Student: The target is an antibiotic biosynthesis monooxygenase from Cupriavidus: MLAVVAQIKVKPGAEAEFEKVAAELVAASRQEKGCLEYTLWRTAETGLYAFTEKYRDADAVDAHRKSEHFRSIGKAMGAFMDGPPNVLRLSAI

The starting binder is a nanobody, numbered sequentially along its chain: QVQLVESGGGSVQPGESLRLSCQASGRISSLNEMAWYRQAPGKQRELVARIASDGSTLYGDSAWGRFTISRDNTRNTVYLQMTSLNVEDTAVYYCNGEKYPGGNYFGFDEYWGRGTQVTVSS

Co-folded model of the target and the binder:
């Protein structure tokens, strides 16, 4: 079982638009056969968000990144992001 | 614009080893991730192995314990060392690269090679 934690800072004033686009990514990602969890979180800091994601295996992670919804919606999310995300790739112990 | 060219494919017998190479037209250090995929006749393309710029690796179930991905920035090449080959490893093997414009993990450019055939038969 593999997990990803991605922290994203959003441009000031773009929070509502980011959340709308990111909700589409969450909904589509939850339909993936190998995706076990996909959740967007607000943090205590305005404009700072996190995704938490869980996958069955390496093939499931790859399928997510190659999906049409990741590539198209992920690109659209980039317009609202304030810099690159901080991404942790995790393996279960 | 990055171009990827695979080489090292061929016909081998079961139990033998083979090393695939993928040469990039630009520096491979500019690619955030490099990978090998394969597609057997009548099957979907599947991940074999992936290597990030920091050297971390991920192996698909079919490759685990038998195949090793590595990259050599001085030779501008990524390798797939395959050992203990069997008939189920017969496929076209593709090199793949990803570049994150502006460091954006979510919005990457993707590059594919044309593939190299690996055939395992007695």
């Amino acid at each position: 079982m593999l997990a990803v934690v991605a922290q994203i800072k959003v441009k000031p004033g773009a929070e509502a638009e980011f959340e709308k686009v990111a909700a589409e990514l969450v909904a589509a990602s939850r339909q993936e056969k190998g995706c076990l969890e996909y959740t967007l979180w607000r943090t205590a800091e305005t404009g700072l968000y996190a995704f938490t994601e869980k996958y069955r295996d390496a093939d499931a992670v790859d399928a997510h990144r190659k999906s049409e919804h990741f590539r198209s919606i992920g690109k659209a999310m980039g317009a609202f992001m304030d810099g690159p995300p901080n991404v942790l790739r995790l393996s279960a112990i | 614009q990055v171009q990827l060219v695979e080489s090292g494919g061929g016909s081998v017998q079961p139990g033998e080893s083979l090393r695939l190479s993928c040469q990039a037209s630009g520096r491979i250090s500019s690619l955030n991730e490099m990978a090998w995929y394969r597609q057997a006749p009548g099957k979907q393309r599947e991940l074999v192995a992936r290597i990030a710029s920091d050297g971390s690796t991920l192996y698909g179930d079919s490759a685990w314990g038998r195949f090793t991905i590595s990259r050599d920035n001085t030779r501008n090449t990524v390798y797939l060392q395959m050992t203990s080959l069997n008939v189920e490893d017969t496929a076209v093997y593709y090199c793949n690269g990803e570049k994150y414009p502006g460091g954006n993990y979510f919005g990457f450019d993707e590059y594919w090679g044309r593939g190299t055939q690996v055939t395992v038969s007695s």

How does it sit?

Tutor: All structures and outcomes here are computed, not measured. The binder's CDR3 loop sets Phe106 among hydrophobic target residues, with Tyr105 and Phe108 against target Arg65 and Phe70. Binder Glu33, Glu98 and Glu110 form salt bridges to basic target residues, while binder Tyr37 and Arg50 engage target Asp62.

Student: If the binder carried Gly103 to Asp and Tyr105 to Asp, would binding get stronger?

Tutor: No, it is predicted to weaken. Gly103 only grazes the target, but Tyr105 hydrogen-bonds to target Arg65 and lies against Phe70, Pro85 and Val87. The variant cannot be placed reliably. Losing the ring may matter, though either swap could be responsible.

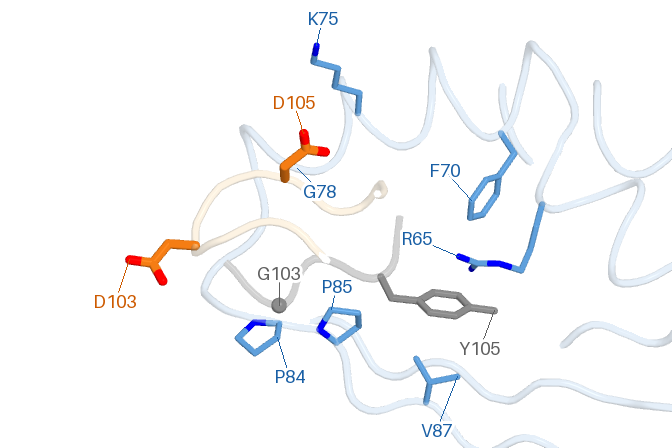
Tyr105 to Asp and Gly103 to Asp, overlaid on the earlier pose near target Arg65 and Pro85, with old side chains gray, new ones orange and target residues blue. Throughout, dashed lines are the polar contacts of just the one model drawn; the text follows the consensus of the predictions, so the two can differ.

Student: Would Leu58 to Glu help or hurt?

Tutor: Hurt, the prediction says. Leu58, in CDR2, rests on target Ala58. Glutamate may give up that nonpolar contact without compensation in this design, but its pose is uncertain.

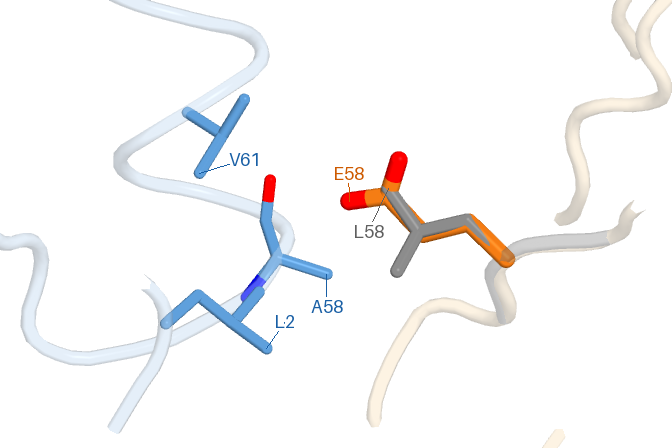
Leu58 to Glu, overlaid on the earlier pose near target Leu2, Ala58 and Val61.

Student: True or false: Gly103 to Pro with Tyr105 to Leu would outperform the best design so far.

Tutor: False, it is expected to underperform. No clear pose emerges. Leucine lacks the ring and hydroxyl that tyrosine offers near target Arg65, and proline may restrict the loop.

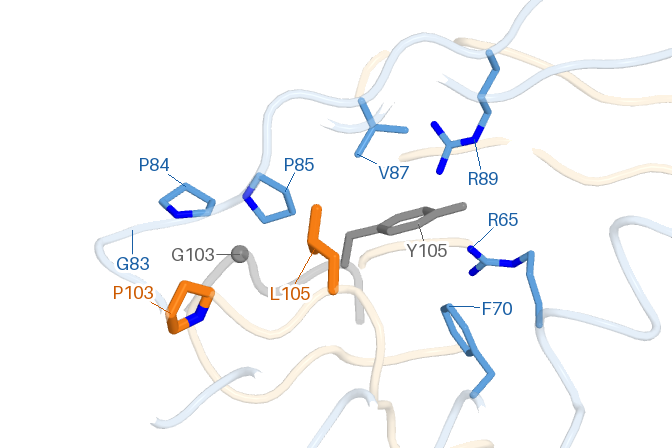
Tyr105 to Leu and Gly103 to Pro near target Arg65, Phe70 and Pro85.

Student: Does the Gly102 to Asp variant bind less well?

Tutor: No, just as well by prediction, so it is not kept. Gly102 brushes target Pro84, while aspartate finds no lasting partner. Elsewhere, contacts with target Val61 and Arg71 appear as binder Asn96 loses its hydrogen bond.

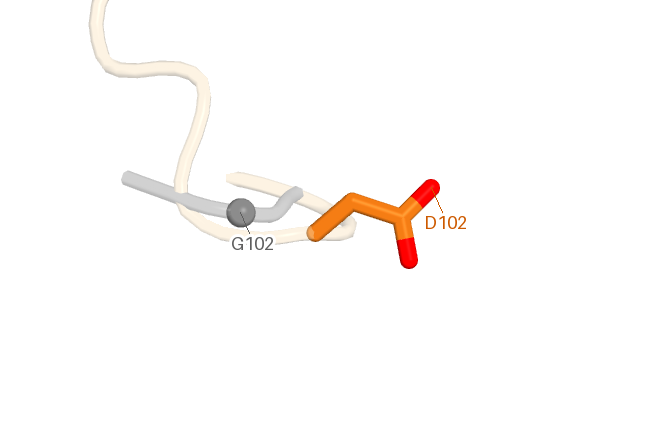
Gly102 to Asp, with the old binder overlaid on the new pose and no target residue close enough to draw.

Student: Any binding penalty from Asn96 to Gln?

Tutor: None predicted, and no bonus either. The longer amide loses the hydrogen bond to target Lys66, and binder Glu98 loses its salt bridge there, while binder Leu58 gains target Val61. That hydrogen bond seems dispensable. The starting design stays.

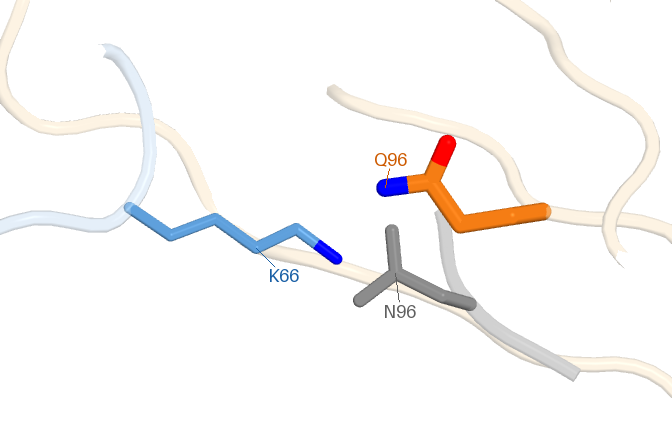
Asn96 to Gln beside target Lys66.

Student: Would binding get stronger with Phe106 to Val and Glu110 to His?

Tutor: No, modelled binding weakens. Phe106 nestles among target Ile8, Phe51, Phe70, Met77 and Met81, while Glu110 pairs with target Lys66 and Arg71. Valine is smaller and histidine mostly neutral, so both sites could suffer, though the pose is unresolved.

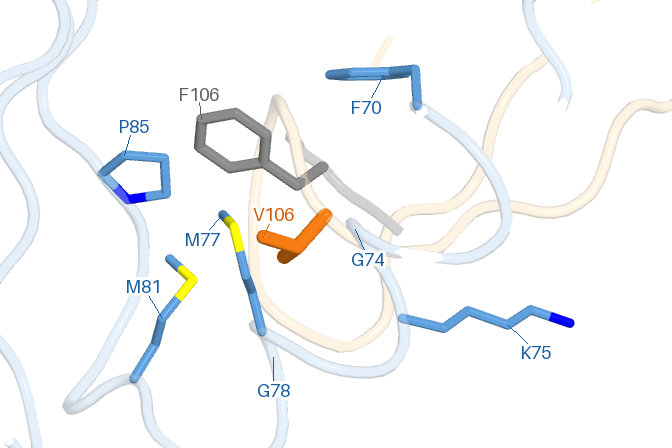
Phe106 to Val near target Phe70, Met77 and Met81.

Student: Would Phe106 to Ile alone help or hurt?

Tutor: It is predicted to hurt. Isoleucine is still hydrophobic, yet gives no dependable pose. This suggests the pocket needs the reach and flat shape of a ring.

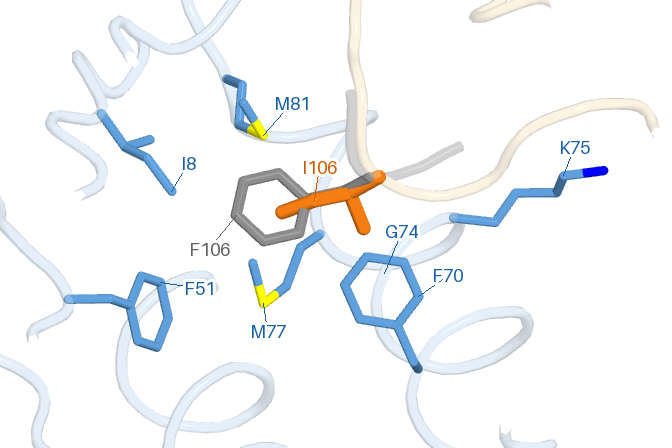
Phe106 to Ile near target Ile8, Phe51 and Phe70.

Student: True or false: Tyr100 to Asp with Phe106 to Val would beat the best design so far.

Tutor: False, its computed binding falls short. Tyr100 only skims target Arg65 and Arg89, so the missing ring at 106 is the likelier cause, but paired swaps and an uncertain pose leave that open.

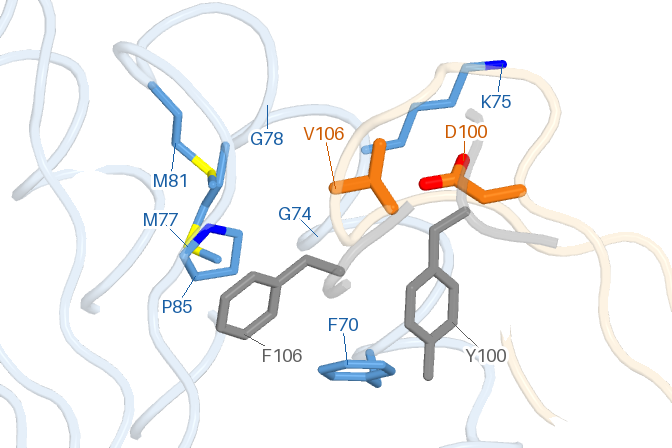
Phe106 to Val and Tyr100 to Asp, with target Phe70, Met77 and Met81.

Student: Does the Phe108 to Asp variant bind less well?

Tutor: Yes, less well in the prediction. Phe108 lies against target Arg65, Phe70 and Arg71. An acid might seem suited to arginines, but the variant has no convincing placement. Their long side chains and flat ends probably favor a ring here.

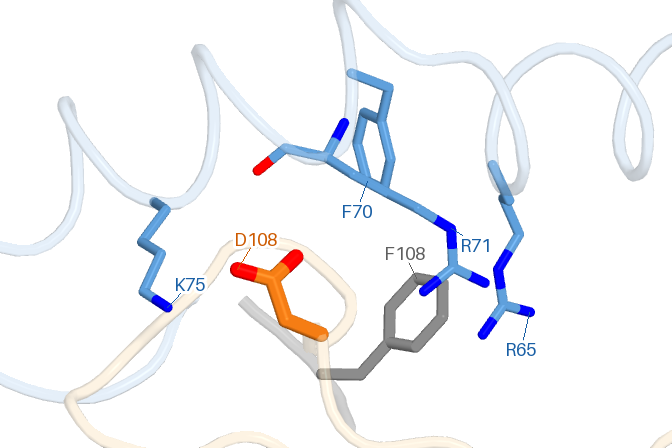
Phe108 to Asp near target Arg65, Phe70 and Arg71.

Student: Any penalty from Gly102 to Asn?

Tutor: None; it's a predicted bonus, and the swap is kept. Like glycine, asparagine merely brushes target Pro84. Binder Leu58 gains target Leu2 and binder Asn96 loses its bond to target Lys66, which does not clearly explain the gain.

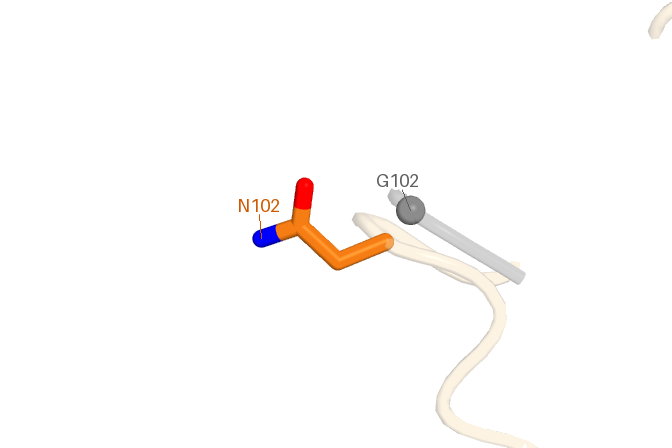
Gly102 to Asn, with no target residue close enough to draw.

Student: If this new design carried Ala52 to Leu and Glu110 to Lys, would binding get stronger?

Tutor: No, it is expected to weaken sharply. Lysine puts a positive charge where glutamate pairs with target Lys66 and Arg71, so repulsion is plausible. Leucine also adds bulk where Ala52 just reaches target Arg89. No trustworthy pose separates these effects.

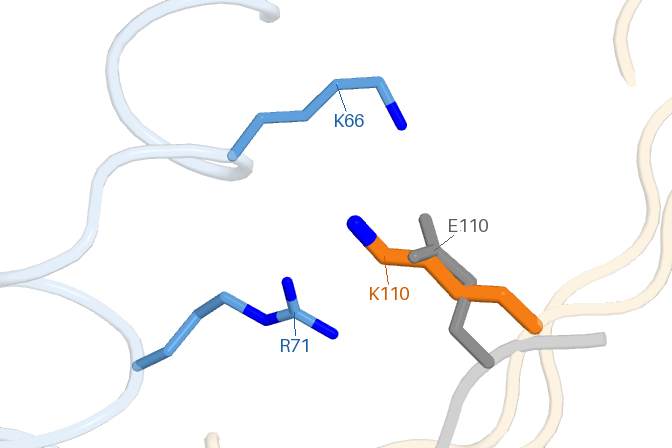
Glu110 to Lys beside target Lys66 and Arg71.

Student: Would Phe108 to Tyr help or hurt?

Tutor: Help, by prediction, and it carries forward. The ring keeps its contacts with target Arg65, Phe70 and Arg71, and tyrosine adds a hydrogen bond to the Arg65 backbone. That extra bond with packing intact probably explains the gain.

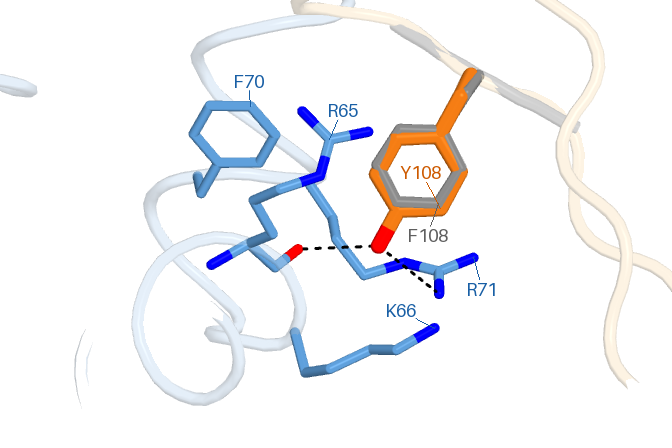
Phe108 to Tyr among target Arg65, Lys66, Phe70 and Arg71.

Student: True or false: Pro101 to Ile with Phe106 to Tyr would outperform the best design so far.

Tutor: True, modelled binding improves, and both are kept. Ile101 leans on target Lys75, where proline had no stable contact. Tyr106 retains most pocket contacts and hydrogen-bonds to target Glu53, a polar partner in otherwise greasy surroundings. Either swap could supply the benefit.

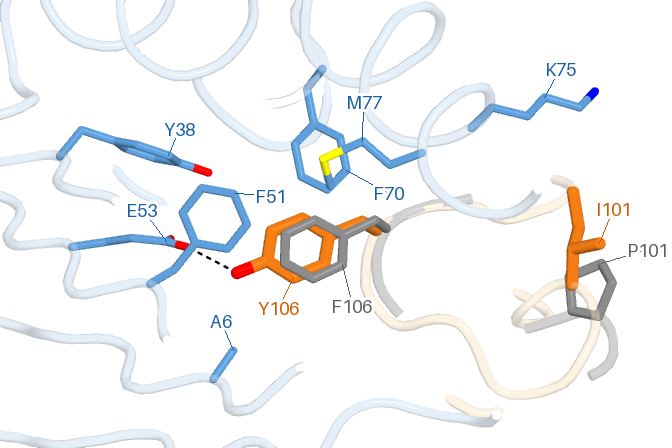
Phe106 to Tyr and Pro101 to Ile, with target Phe51, Glu53 and Lys75.

Student: Does a variant with Tyr100 to Gln and Tyr105 to Leu bind less well?

Tutor: Yes, far less well, as computed. By this round Tyr100 hydrogen-bonds to target Arg89, and glutamine loses that link. Leu105 touches target Pro85 and Val87 but gives up Val4 and Arg65, including a backbone hydrogen bond. Both losses may count.

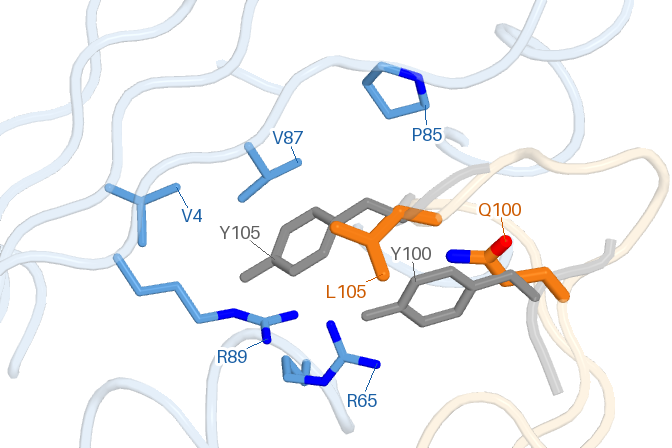
Tyr105 to Leu and Tyr100 to Gln near target Val4, Arg65, Val87 and Arg89.

Student: Any penalty from Tyr100 to Ser with Glu110 to Val?

Tutor: Yes, a large predicted penalty. The pose is uncertain, but serine is probably too short to reach target Arg89, and valine cannot form salt bridges with target Lys66 and Arg71.

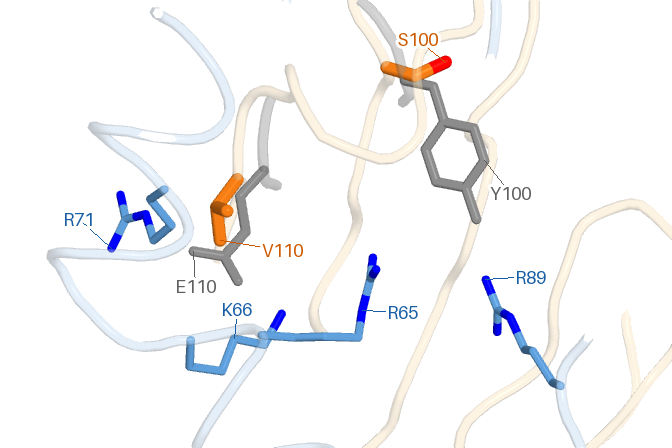
Glu110 to Val and Tyr100 to Ser, with target Lys66, Arg71 and Arg89.

Student: Would binding get stronger with Leu58 to Glu and Gly107 to Asn?

Tutor: Yes, it is predicted to strengthen, and both stay. Position 58 trades contacts with target Leu2 and Val61 for a salt bridge to Arg89. Asn107 settles against target Lys75, which glycine only grazed. Glu58 alone hurt the starting design, so its value may depend on the intervening swaps, or Asn107 may provide the gain.

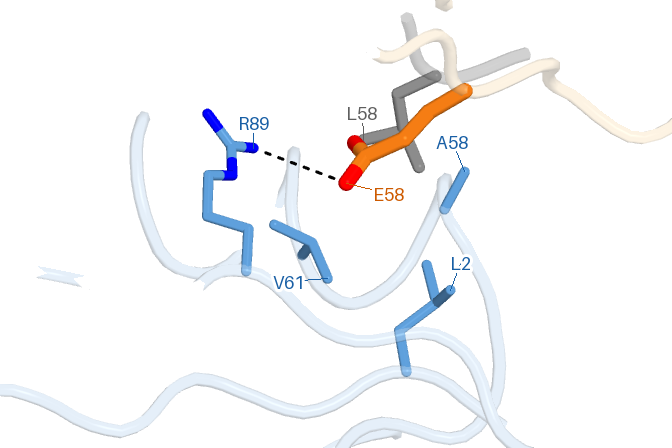
Leu58 to Glu near target Leu2, Val61 and Arg89.

Student: Would Glu33 to Gln with Tyr106 to Arg help or hurt?

Tutor: Hurt badly, according to the prediction. Gln33, in CDR1, loses the salt bridge to target Arg89. Arg106 pairs with target Glu53 and hydrogen-bonds to Tyr38, but burying its charge among hydrophobic residues may cost more than that repays. Binder Tyr105 also loses hold of target Arg65. Neither swap can be blamed alone.

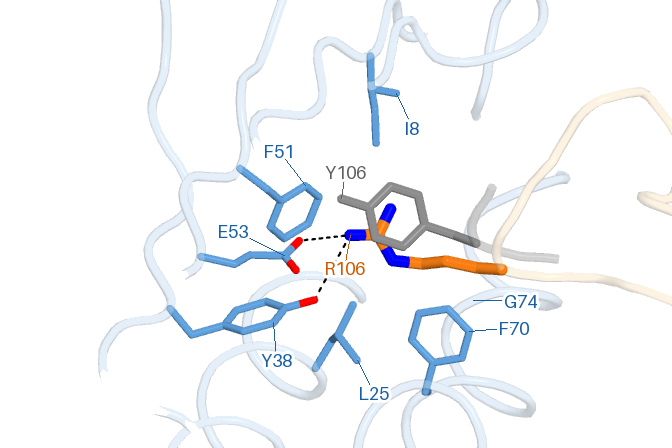
Tyr106 to Arg among target Leu25, Tyr38, Glu53 and Phe70.

Student: Which design is best overall?

Tutor: The one carrying Glu58, Ile101, Asn102, Tyr106, Asn107 and Tyr108. It has a confidently modelled interface and far better predicted binding than the start: QVQLVESGGGSVQPGESLRLSCQASGRISSLNEMAWYRQAPGKQRELVARIASDGSTEYGDSAWGRFTISRDNTRNTVYLQMTSLNVEDTAVYYCNGEKYINGNYYNYDEYWGRGTQVTVSS

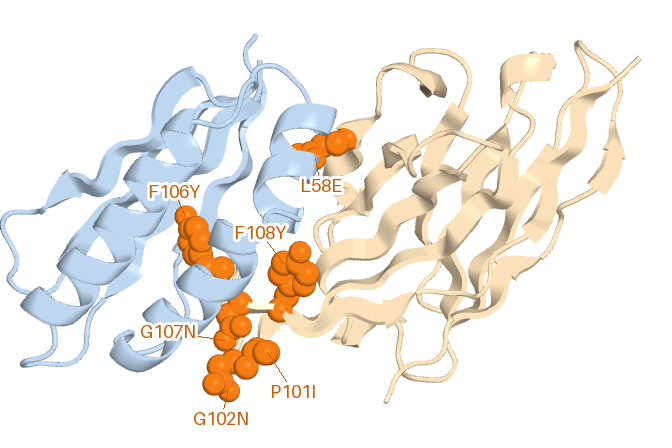
The final complex, with the target pale blue, the binder pale orange and side chains that differ from the start as orange spheres.

Student: What does this target want from a binder?

Tutor: The predictions favor aromatic rings at binder positions 105, 106 and 108. Tyrosine at 106 and 108 preserves packing while reaching target Glu53 and the Arg65 backbone, respectively. Around them, the favored design matches charges: binder Glu33 and Glu58 meet target Arg89, binder Glu98 and Glu110 meet the target's Arg65, Lys66 and Arg71 patch, and binder Arg50 meets target Asp62.

The predictions argue against a branched aliphatic side chain at 106 or aspartate at 108. From paired swaps only, they also discourage arginine at 106 and replacing Tyr100, Tyr105 or Glu110.